# Mutating a minibinder against an SMI1-KNR4 protein

The starting design is a 93-residue minibinder whose strands and loops lie against an SMI1-KNR4 cell-wall protein from Pontibacter lucknowensis. All structures and outcomes here are computed, and none rests on a binding measurement.

Target sequence: MGLKCEGSTIESIEKEQNKRGIRLPKAYKDFLRVCGEGAAQLFCGDVIELRHLDYINDSGRETYEAAFGQKCPSNIFFILEHHGYSYCYFKLNDGDNPDLYLLVYGDEVTNELFGKIDHLLDYKIGLLKK

Starting binder: GVKLLVARRVKVANGGKRLVAVVLNLPDKFDDPDQSLELIAGLDEADIDELVKFVRDNADEIKEKLKDKKFNDPIQMEDKDGDRYVFKKIPDV

Here is the predicted structure of the unmutated complex.
Amino acid sequence: MGLKCEGSTIESIEKEQNKRGIRLPKAYKDFLRVCGEGAAQLFCGDVIELRHLDYINDSGRETYEAAFGQKCPSNIFFILEHHGYSYCYFKLNDGDNPDLYLLVYGDEVTNELFGKIDHLLDYKIGLLKK
Amino acid sequence: GVKLLVARRVKVANGGKRLVAVVLNLPDKFDDPDQSLELIAGLDEADIDELVKFVRDNADEIKEKLKDKKFNDPIQMEDKDGDRYVFKKIPDV
């Protein structure tokens, strides 16, 4: 399959962690090493790139607060924005392979356990094969 | 082919904002509404009309901001009312 992914360097990931004063889980850093600079077809319409994390988190936090009328907890870390209304996030300091949650603010609001990062990858790969 | 994702944040009753988004085909002219809409949550006809109007009114600026962007890279613009729009080029696959 002719998937094209461009990974982030270890240096760029460390810079992002230091900028934010956080430690990212191993599973997410592994994901960034594979796709962190883009995967246009695999993640079509998704913003996932390391260079866009400020956008992803700003957009995700605004959406969370609009959906629930509450301040977004500081330990929520968004990693994917899709079409401006759905977001994938995990909780910081929740192990090396944290649960992913899917927040959708469409006609209805859902905020549900999705799975792990590998499940997200499998799901996206499955969409391309159709 | 290249498609244009357009999303607009609108104020809702609880004091927050939500995005309203549509996918447009991107012909040679942004202001031609030969649209293949992929309906995204939260849209109604009035929201779509306003979104299309913003694209028409700002087509040159949108095109300029997107010209050197990669697929899926977001850009943001703000209208006179403070509502934010997000645009992306997305692959046609």
């Amino acid at each position: 399959m002719g998937l094209k992914c461009e990974g982030s360097t270890i240096e760029s990931i460390e810079k992002e962690q230091n900028k934010r004063g956080i430690r990212l889980p191993k599973a997410y850093k592994d994901f960034l090493r594979v796709c962190g600079e883009g995967a246009a077809q695999l993640f079509c319409g998704d913003v996932i790139e390391l260079r866009h994390l400020d956008y992803i988190n700003d957009s995700g936090r605004e959406t969370y607060e609009a959906a629930f009328g509450q301040k977004c907890p500081s330990n929520i870390f968004f990693i994917l924005e899709h079409h401006g209304y759905s977001y994938c996030y995990f909780k910081l300091n929740d192990g090396d392979n944290p649960d992913l949650y899917l927040l959708v603010y469409g006609d209805e609001v859902t905020n549900e356990l999705f799975g792990k990062i590998d499940h997200l990858l499998d799901y996206k790969i499955g969409l391309l094969k159709k | 082919g290249v498609k244009l994702l357009v999303a607009r944040r609108v104020k809702v009753a609880n004091g927050g904002k939500r995005l309203v988004a549509v996918v447009l085909n991107l012909p040679d002219k942004f202001d031609d509404p030969d649209q293949s809409l992929e309906l995204i949550a939260g849209l109604d006809e009035a929201d779509i009309d306003e979104l299309v109007k913003f694209v028409r009114d700002n087509a040159d600026e949108i095109k300029e901001k997107l010209k050197d962007k990669k697929f899926n890279d977001p850009i943001q613009m703000e209208d006179k009312d403070g509502d934010r729009y997000v645009f992306k080029k997305i692959p046609d696959v």

The binder's Arg9 and Arg84 form salt bridges with Glu62 on a target helix, and its Lys88 pairs with Glu81 on a target strand. The binder loop from Lys70 to Pro74 meets the target's Glu6 and its stretch from Ala40 to Tyr55. Each trial mutates the incumbent, the best design so far.

## Trial 1: N14W/P74T/V86I

What does N14W/P74T/V86I do to the starting design? It ranks far worse and is dropped. Originally, binder Asn14 hydrogen-bonds to the backbone of target Ala66, Pro74 nestles against target Val47, His52 and Tyr55, and Val86 also meets that tyrosine. The variant cannot be placed reliably, so the fault could lie with any of these mutations.

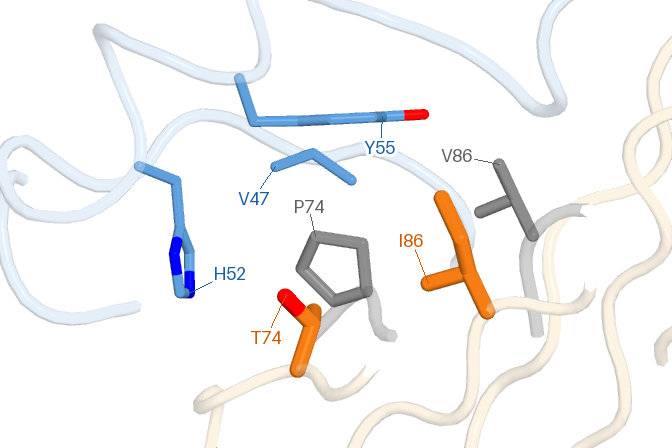
P74T and V86I beside target Val47, His52 and Tyr55, with old side chains gray, new ones orange and target residues blue. In every panel, a dashed line is a polar contact in that particular model; the text counts only contacts that most of the models share.

## Trial 2: R9E/V23S

How does R9E/V23S fare? It is expected to hurt badly, and yields no trustworthy binding position. In the binder's first strand, Arg9 had paired with target Glu62 and hydrogen-bonded to target Ser59 and Tyr87, whereas Val23 only grazed target His83. Placing an acid beside an acid is the likelier problem, though the pair does not isolate it.

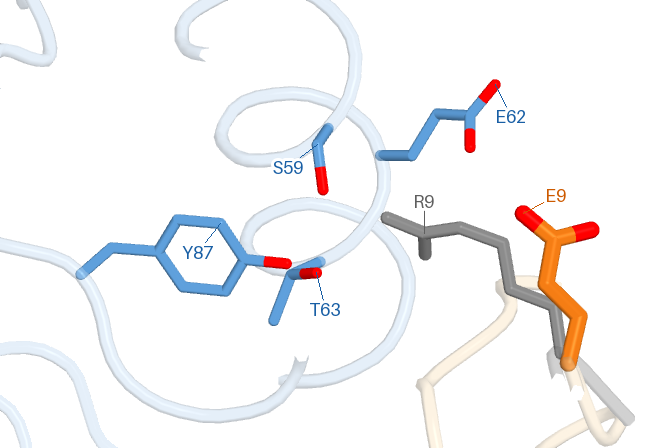
R9E near target Ser59, Glu62, Thr63 and Tyr87, with the variant laid onto the earlier pose.

## Trial 3: R84K

Does R84K, in the fifth strand, matter? It is predicted to be harmless, but no better, so the incumbent stays. Lysine preserves the salt bridge to target Glu62, suggesting that either long, positive side chain serves.

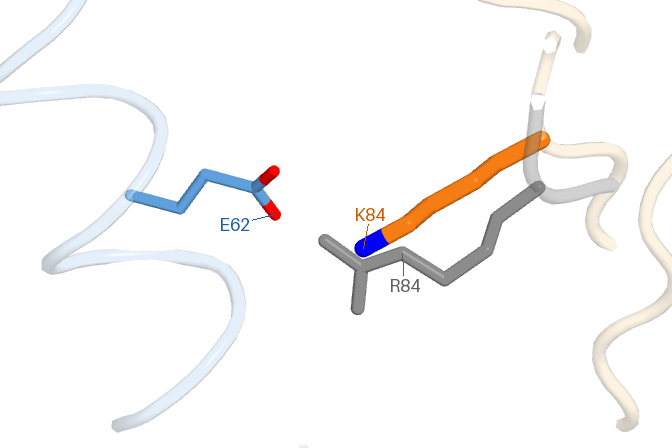
R84K beside target Glu62.

## Trial 4: R18S/K70L/V93L

What follows from R18S/K70L/V93L? The ranking hardly moves, and the set is not kept. Binder Ser18 still touches target Tyr105. Leu70 gives up the salt bridge to target Glu6, but also removes a positive charge near target Arg51, while the binder's terminal Leu93 settles against target Gln41 and Cys44. Gains and losses may cancel.

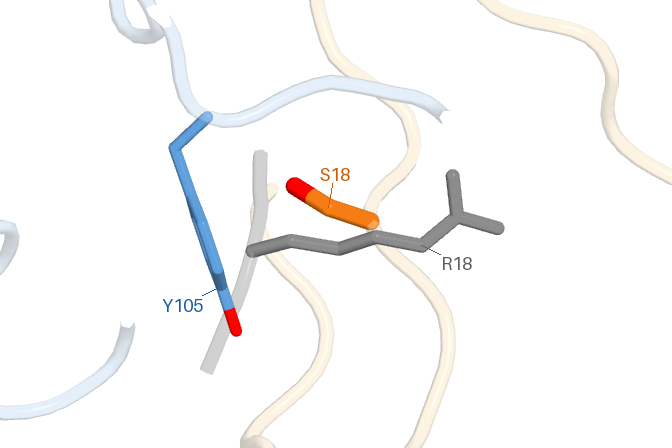
R18S beside target Tyr105, with the old binder laid onto the new pose.

## Trial 5: R84H/V86M/P91M

And R84H/V86M/P91M? This combination is computed to be strongly unfavorable, with no dependable model of the complex. Histidine, short and mostly neutral, is probably a poor partner for target Glu62. However, the methionines also replace binder residues that rested against target Tyr55 and Cys44, so the cause is unresolved.

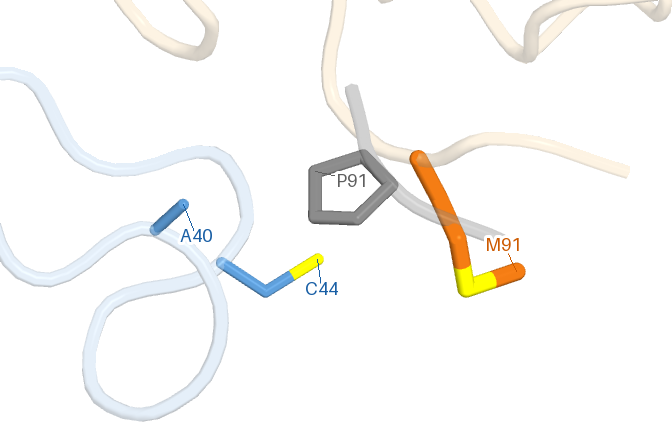
P91M near target Ala40 and Cys44, with the variant laid onto the earlier pose.

## Trial 6: L19V

What does L19V, in the second strand, change? It ranks about level, leaving the incumbent in place. Valine keeps leucine's contact with target Gly84 and adds target Tyr85, but contacts elsewhere fade, including binder Lys70's bridge to target Glu6. Either hydrophobic residue seems to fit.

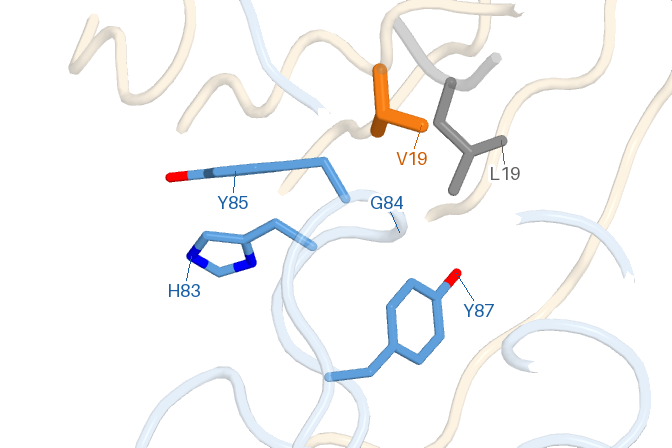
L19V among target His83, Gly84, Tyr85 and Tyr87.

## Trial 7: K70R/I90L

How does K70R/I90L compare? It is predicted to strengthen binding and becomes the incumbent. Binder Arg70 retains the bridge to target Glu6 and adds a hydrogen bond to the backbone of target Glu37, though it remains near the positive target Arg51. Position 90 only brushes the target before and after. Arginine's broader hydrogen-bonding head is a plausible explanation, but neither mutation is tested alone.

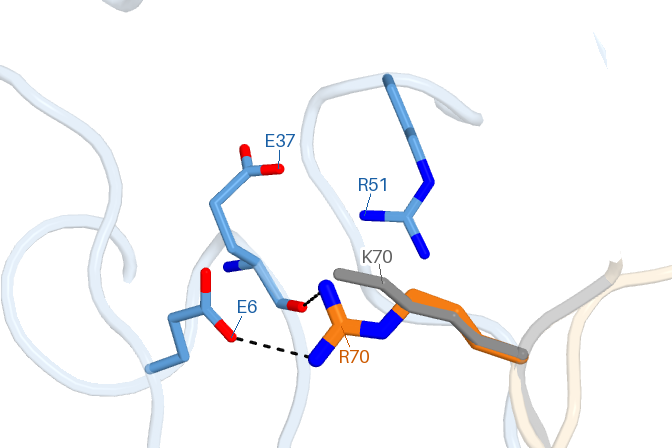
K70R with target Glu6, Glu37 and Arg51.

## Trial 8: K88A

What happens with K88A? It is expected to hurt, so lysine stays. From the binder's fifth strand, Lys88 lies along target Val47, hydrogen-bonds to the backbone of target Gly45 and pairs with target Glu81. Alanine makes no lasting contact, presumably lacking both the reach and the charge.

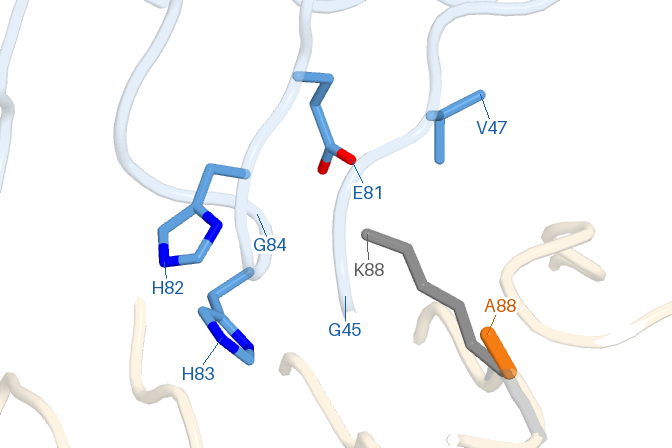
K88A near target Gly45, Val47 and Glu81.

## Trial 9: D73Q

What is the effect of D73Q? It is predicted to weaken binding sharply, and the docking becomes uncertain. The binder's loop residue Asp73 had formed a salt bridge with target Arg51 and a hydrogen bond with target His52. Although target Glu49 is close, a short acid apparently suits this spot much better than a longer, neutral amide.

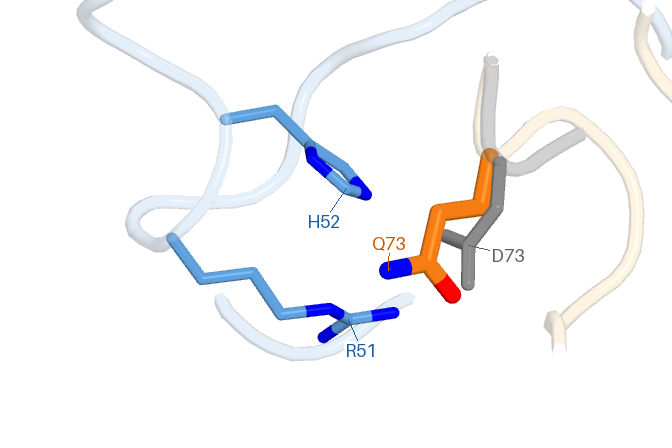
D73Q near target Arg51 and His52, with the variant laid onto the earlier pose.

## Trial 10: F71L/N72S/R84D

Where does F71L/N72S/R84D land? It ranks far worse, without a credible docked arrangement. Binder Phe71 had touched target Ala40, and Asn72 had hydrogen-bonded to the backbone of target Ala40, Phe43 and Gly45. Serine may be too short to do the same, and Asp84 would face the like charge of target Glu62. Either could explain the drop.

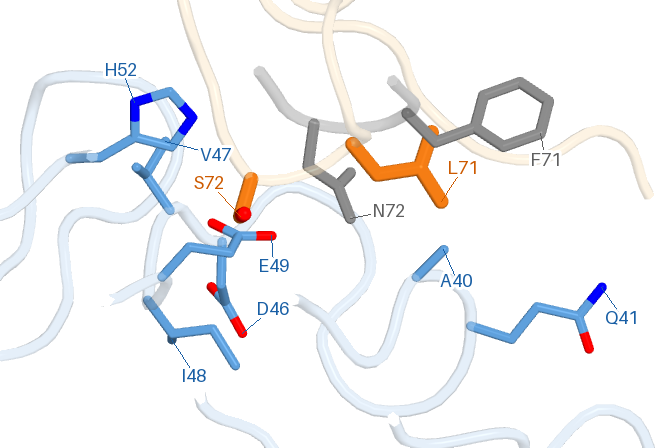
N72S and F71L near target Ala40, Gln41, Val47 and His52, with the variant laid onto the earlier pose.

## Trial 11: K17L

What about K17L, in the second strand? It is computed to be favorable and is carried forward. The binder's backbone hydrogen bond to target Tyr105 persists, and leucine now also fits against that tyrosine and target Glu62 and Ala66. Binder Lys11 gains a bridge to the same glutamate. A branched hydrophobic side chain seems to fill this space better than lysine.

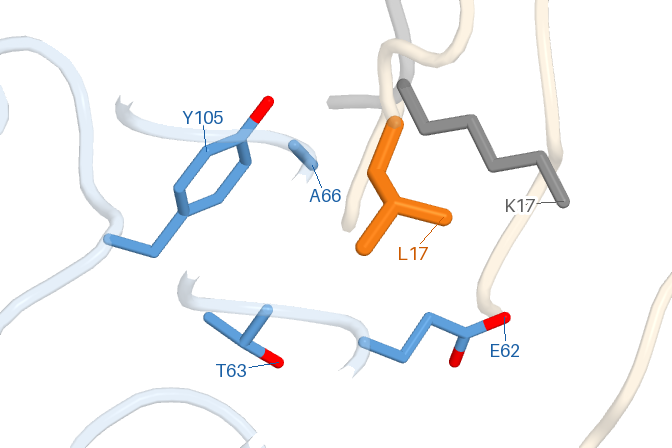
K17L among target Glu62, Thr63, Ala66 and Tyr105.

## Trial 12: R9L/K11R/A41K

How does R9L/K11R/A41K perform? It is predicted to be harmful and is set aside. Binder Leu9 loses arginine's bridge to target Glu62 and its hydrogen bonds to target Thr63, Tyr87 and the Gly84 backbone. Arg11 fails to hold the bridge Lys11 made, and Lys41 forfeits alanine's contact with target Tyr85. Losing the polar network at position 9 is a likely contributor.

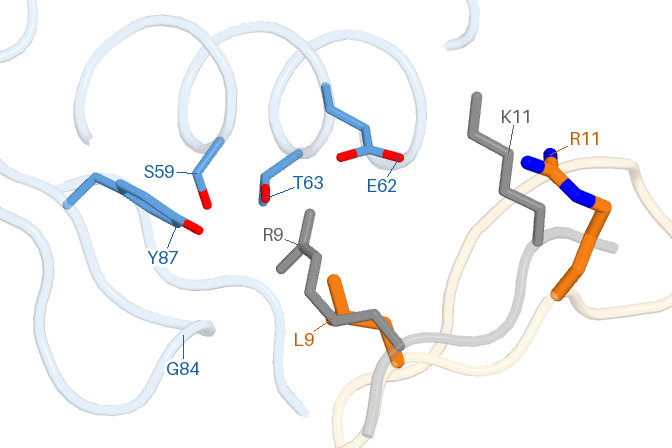
R9L and K11R near target Glu62, Thr63, Gly84 and Tyr87.

## Trial 13: L19E/Q76K

What comes of L19E/Q76K? It ranks much worse and is discarded. Binder positions 19 and 76 still touch target Tyr85 and Tyr55, respectively, although several hydrophobic contacts elsewhere disappear. Partly burying new charges against aromatic rings may be costly, but the contacts alone do not explain so large a fall.

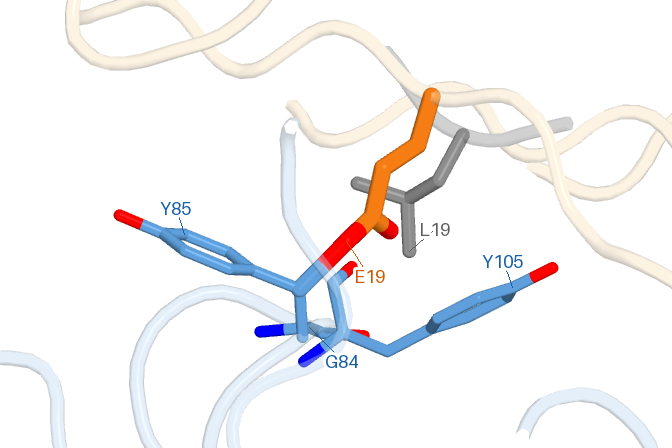
L19E near target Gly84, Tyr85 and Tyr105.

## Trial 14: L17Q

Is L17Q better or worse? It is predicted to weaken binding, so leucine remains. Glutamine keeps only the backbone hydrogen bond to target Tyr105, and binder Arg9 and Lys11 lose their bridges to target Glu62. With both lysine and glutamine behind leucine, this position appears to favor a nonpolar side chain.

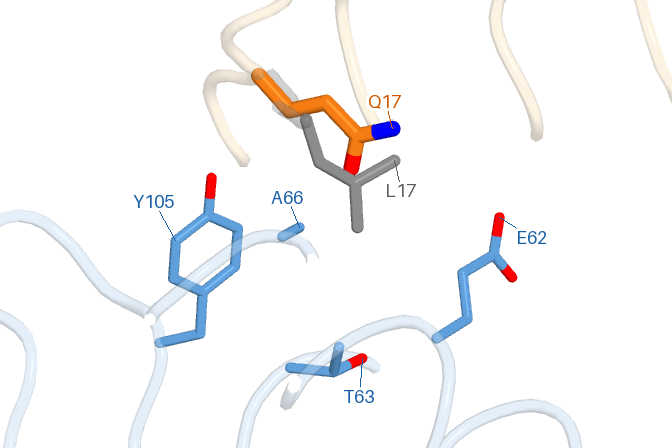
L17Q among target Glu62, Thr63, Ala66 and Tyr105.

## Trial 15: F71M/N72D

How does F71M/N72D turn out? It is expected to hurt severely, and no convincing complex emerges. Binder Phe71 only skims target Ala40 in the incumbent, so suspicion falls on position 72. Aspartate has asparagine's shape but cannot donate side-chain hydrogen bonds to the target's backbone carbonyls. That remains an inference, since both residues change.

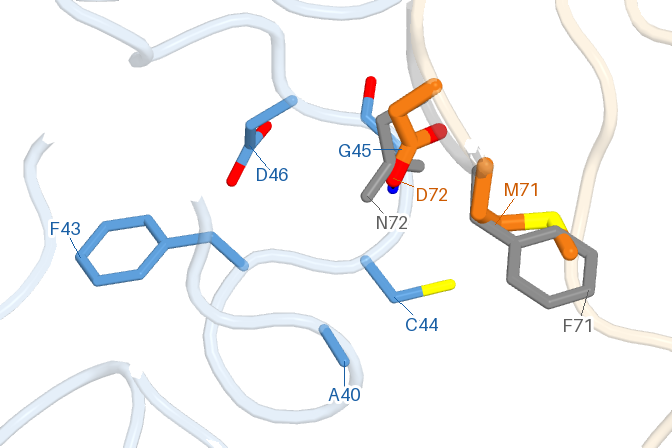
N72D and F71M near target Ala40, Phe43, Cys44 and Gly45.

## Trial 16: K88R/L90T/P91E

What does K88R/L90T/P91E bring? It is computed to be highly unfavorable, leaving the binder's position in doubt. Arginine keeps the charge of binder Lys88 but may fit poorly among target Gly45, Val47 and Glu81. Glutamate replaces a proline seated against target Ala40, Gln41 and Cys44, while Leu90 had little contact to lose. The effects cannot be separated.

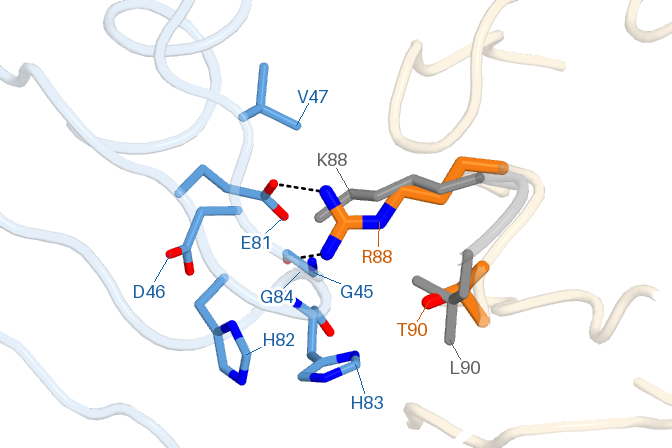
K88R and L90T near target Gly45, Val47, Glu81 and His83.

## Trial 17: G15L

How does G15L, in the second strand, rank? It ranks worse and is not adopted. Glycine was only just in reach of target Ala66, and leucine adds merely a glancing touch of target Glu65, while binder Leu17 loses contact with target Glu62. The binder's backbone may need glycine's flexibility here.

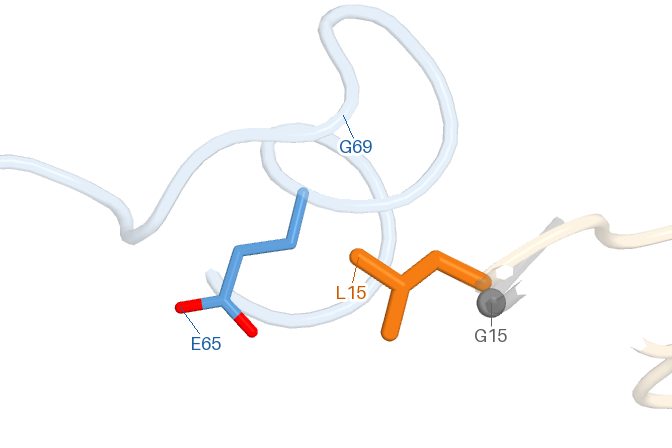
G15L near target Glu65 and Gly69.

## Trial 18: K11R/L19V/L43V

What is the result of K11R/L19V/L43V? It is predicted to be helpful and replaces the incumbent. Binder Arg11 keeps the bridge to target Glu62, position 19 shifts from target Tyr85 to Tyr105, and position 43 stays at the fringe near target Asp107. Binder Leu90 now meets target His83. Earlier, L19V was neutral alone and K11R belonged to a losing set, so the gain may depend on context.

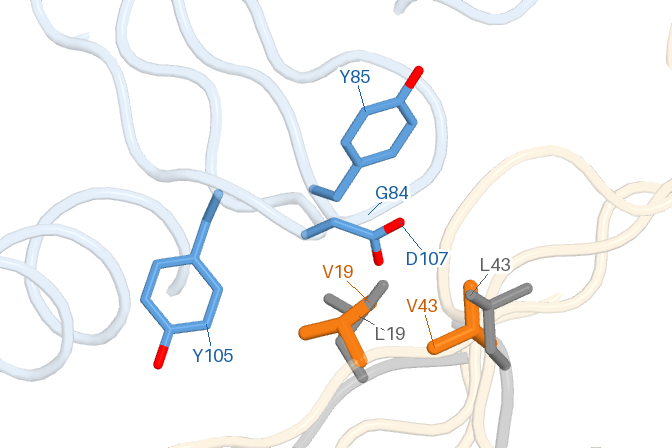
L19V and L43V near target Gly84, Tyr85, Tyr105 and Asp107.

## The resulting design

The best design carries K11R/K17L/L19V/L43V/K70R/I90L. It ranks far better than the start, and its interface is predicted with confidence.

Final binder: GVKLLVARRVRVANGGLRVVAVVLNLPDKFDDPDQSLELIAGVDEADIDELVKFVRDNADEIKEKLKDKRFNDPIQMEDKDGDRYVFKKLPDV

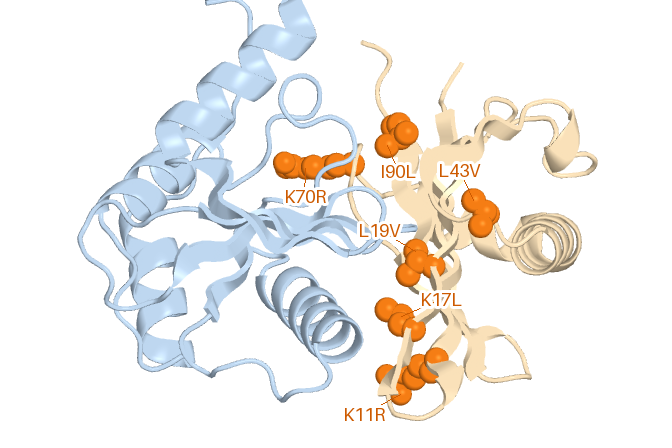
The whole final complex, with the target pale blue, the binder pale orange and side chains that differ from the start as orange spheres.

## What this target wants

The predictions favor long, positive side chains around target Glu62: arginine at binder position 9, and arginine or lysine at 11 and 84. Nearby, they favor leucine at 17, against target Ala66 and Tyr105, and leucine or valine at 19.

Across the interface, they favor binder Asp73 against target Arg51 and His52, and Lys88 reaching target Glu81. Arg70 near target Glu6, Asn72 along the target backbone, and Pro74 and Pro91 also look worth keeping, though the evidence comes only from combined mutations.

Single mutations argue against a polar residue at binder position 17, leucine at 15, glutamine at 73 and alanine at 88. Less directly, the predictions warn against acids at 9, 19, 72 and 84.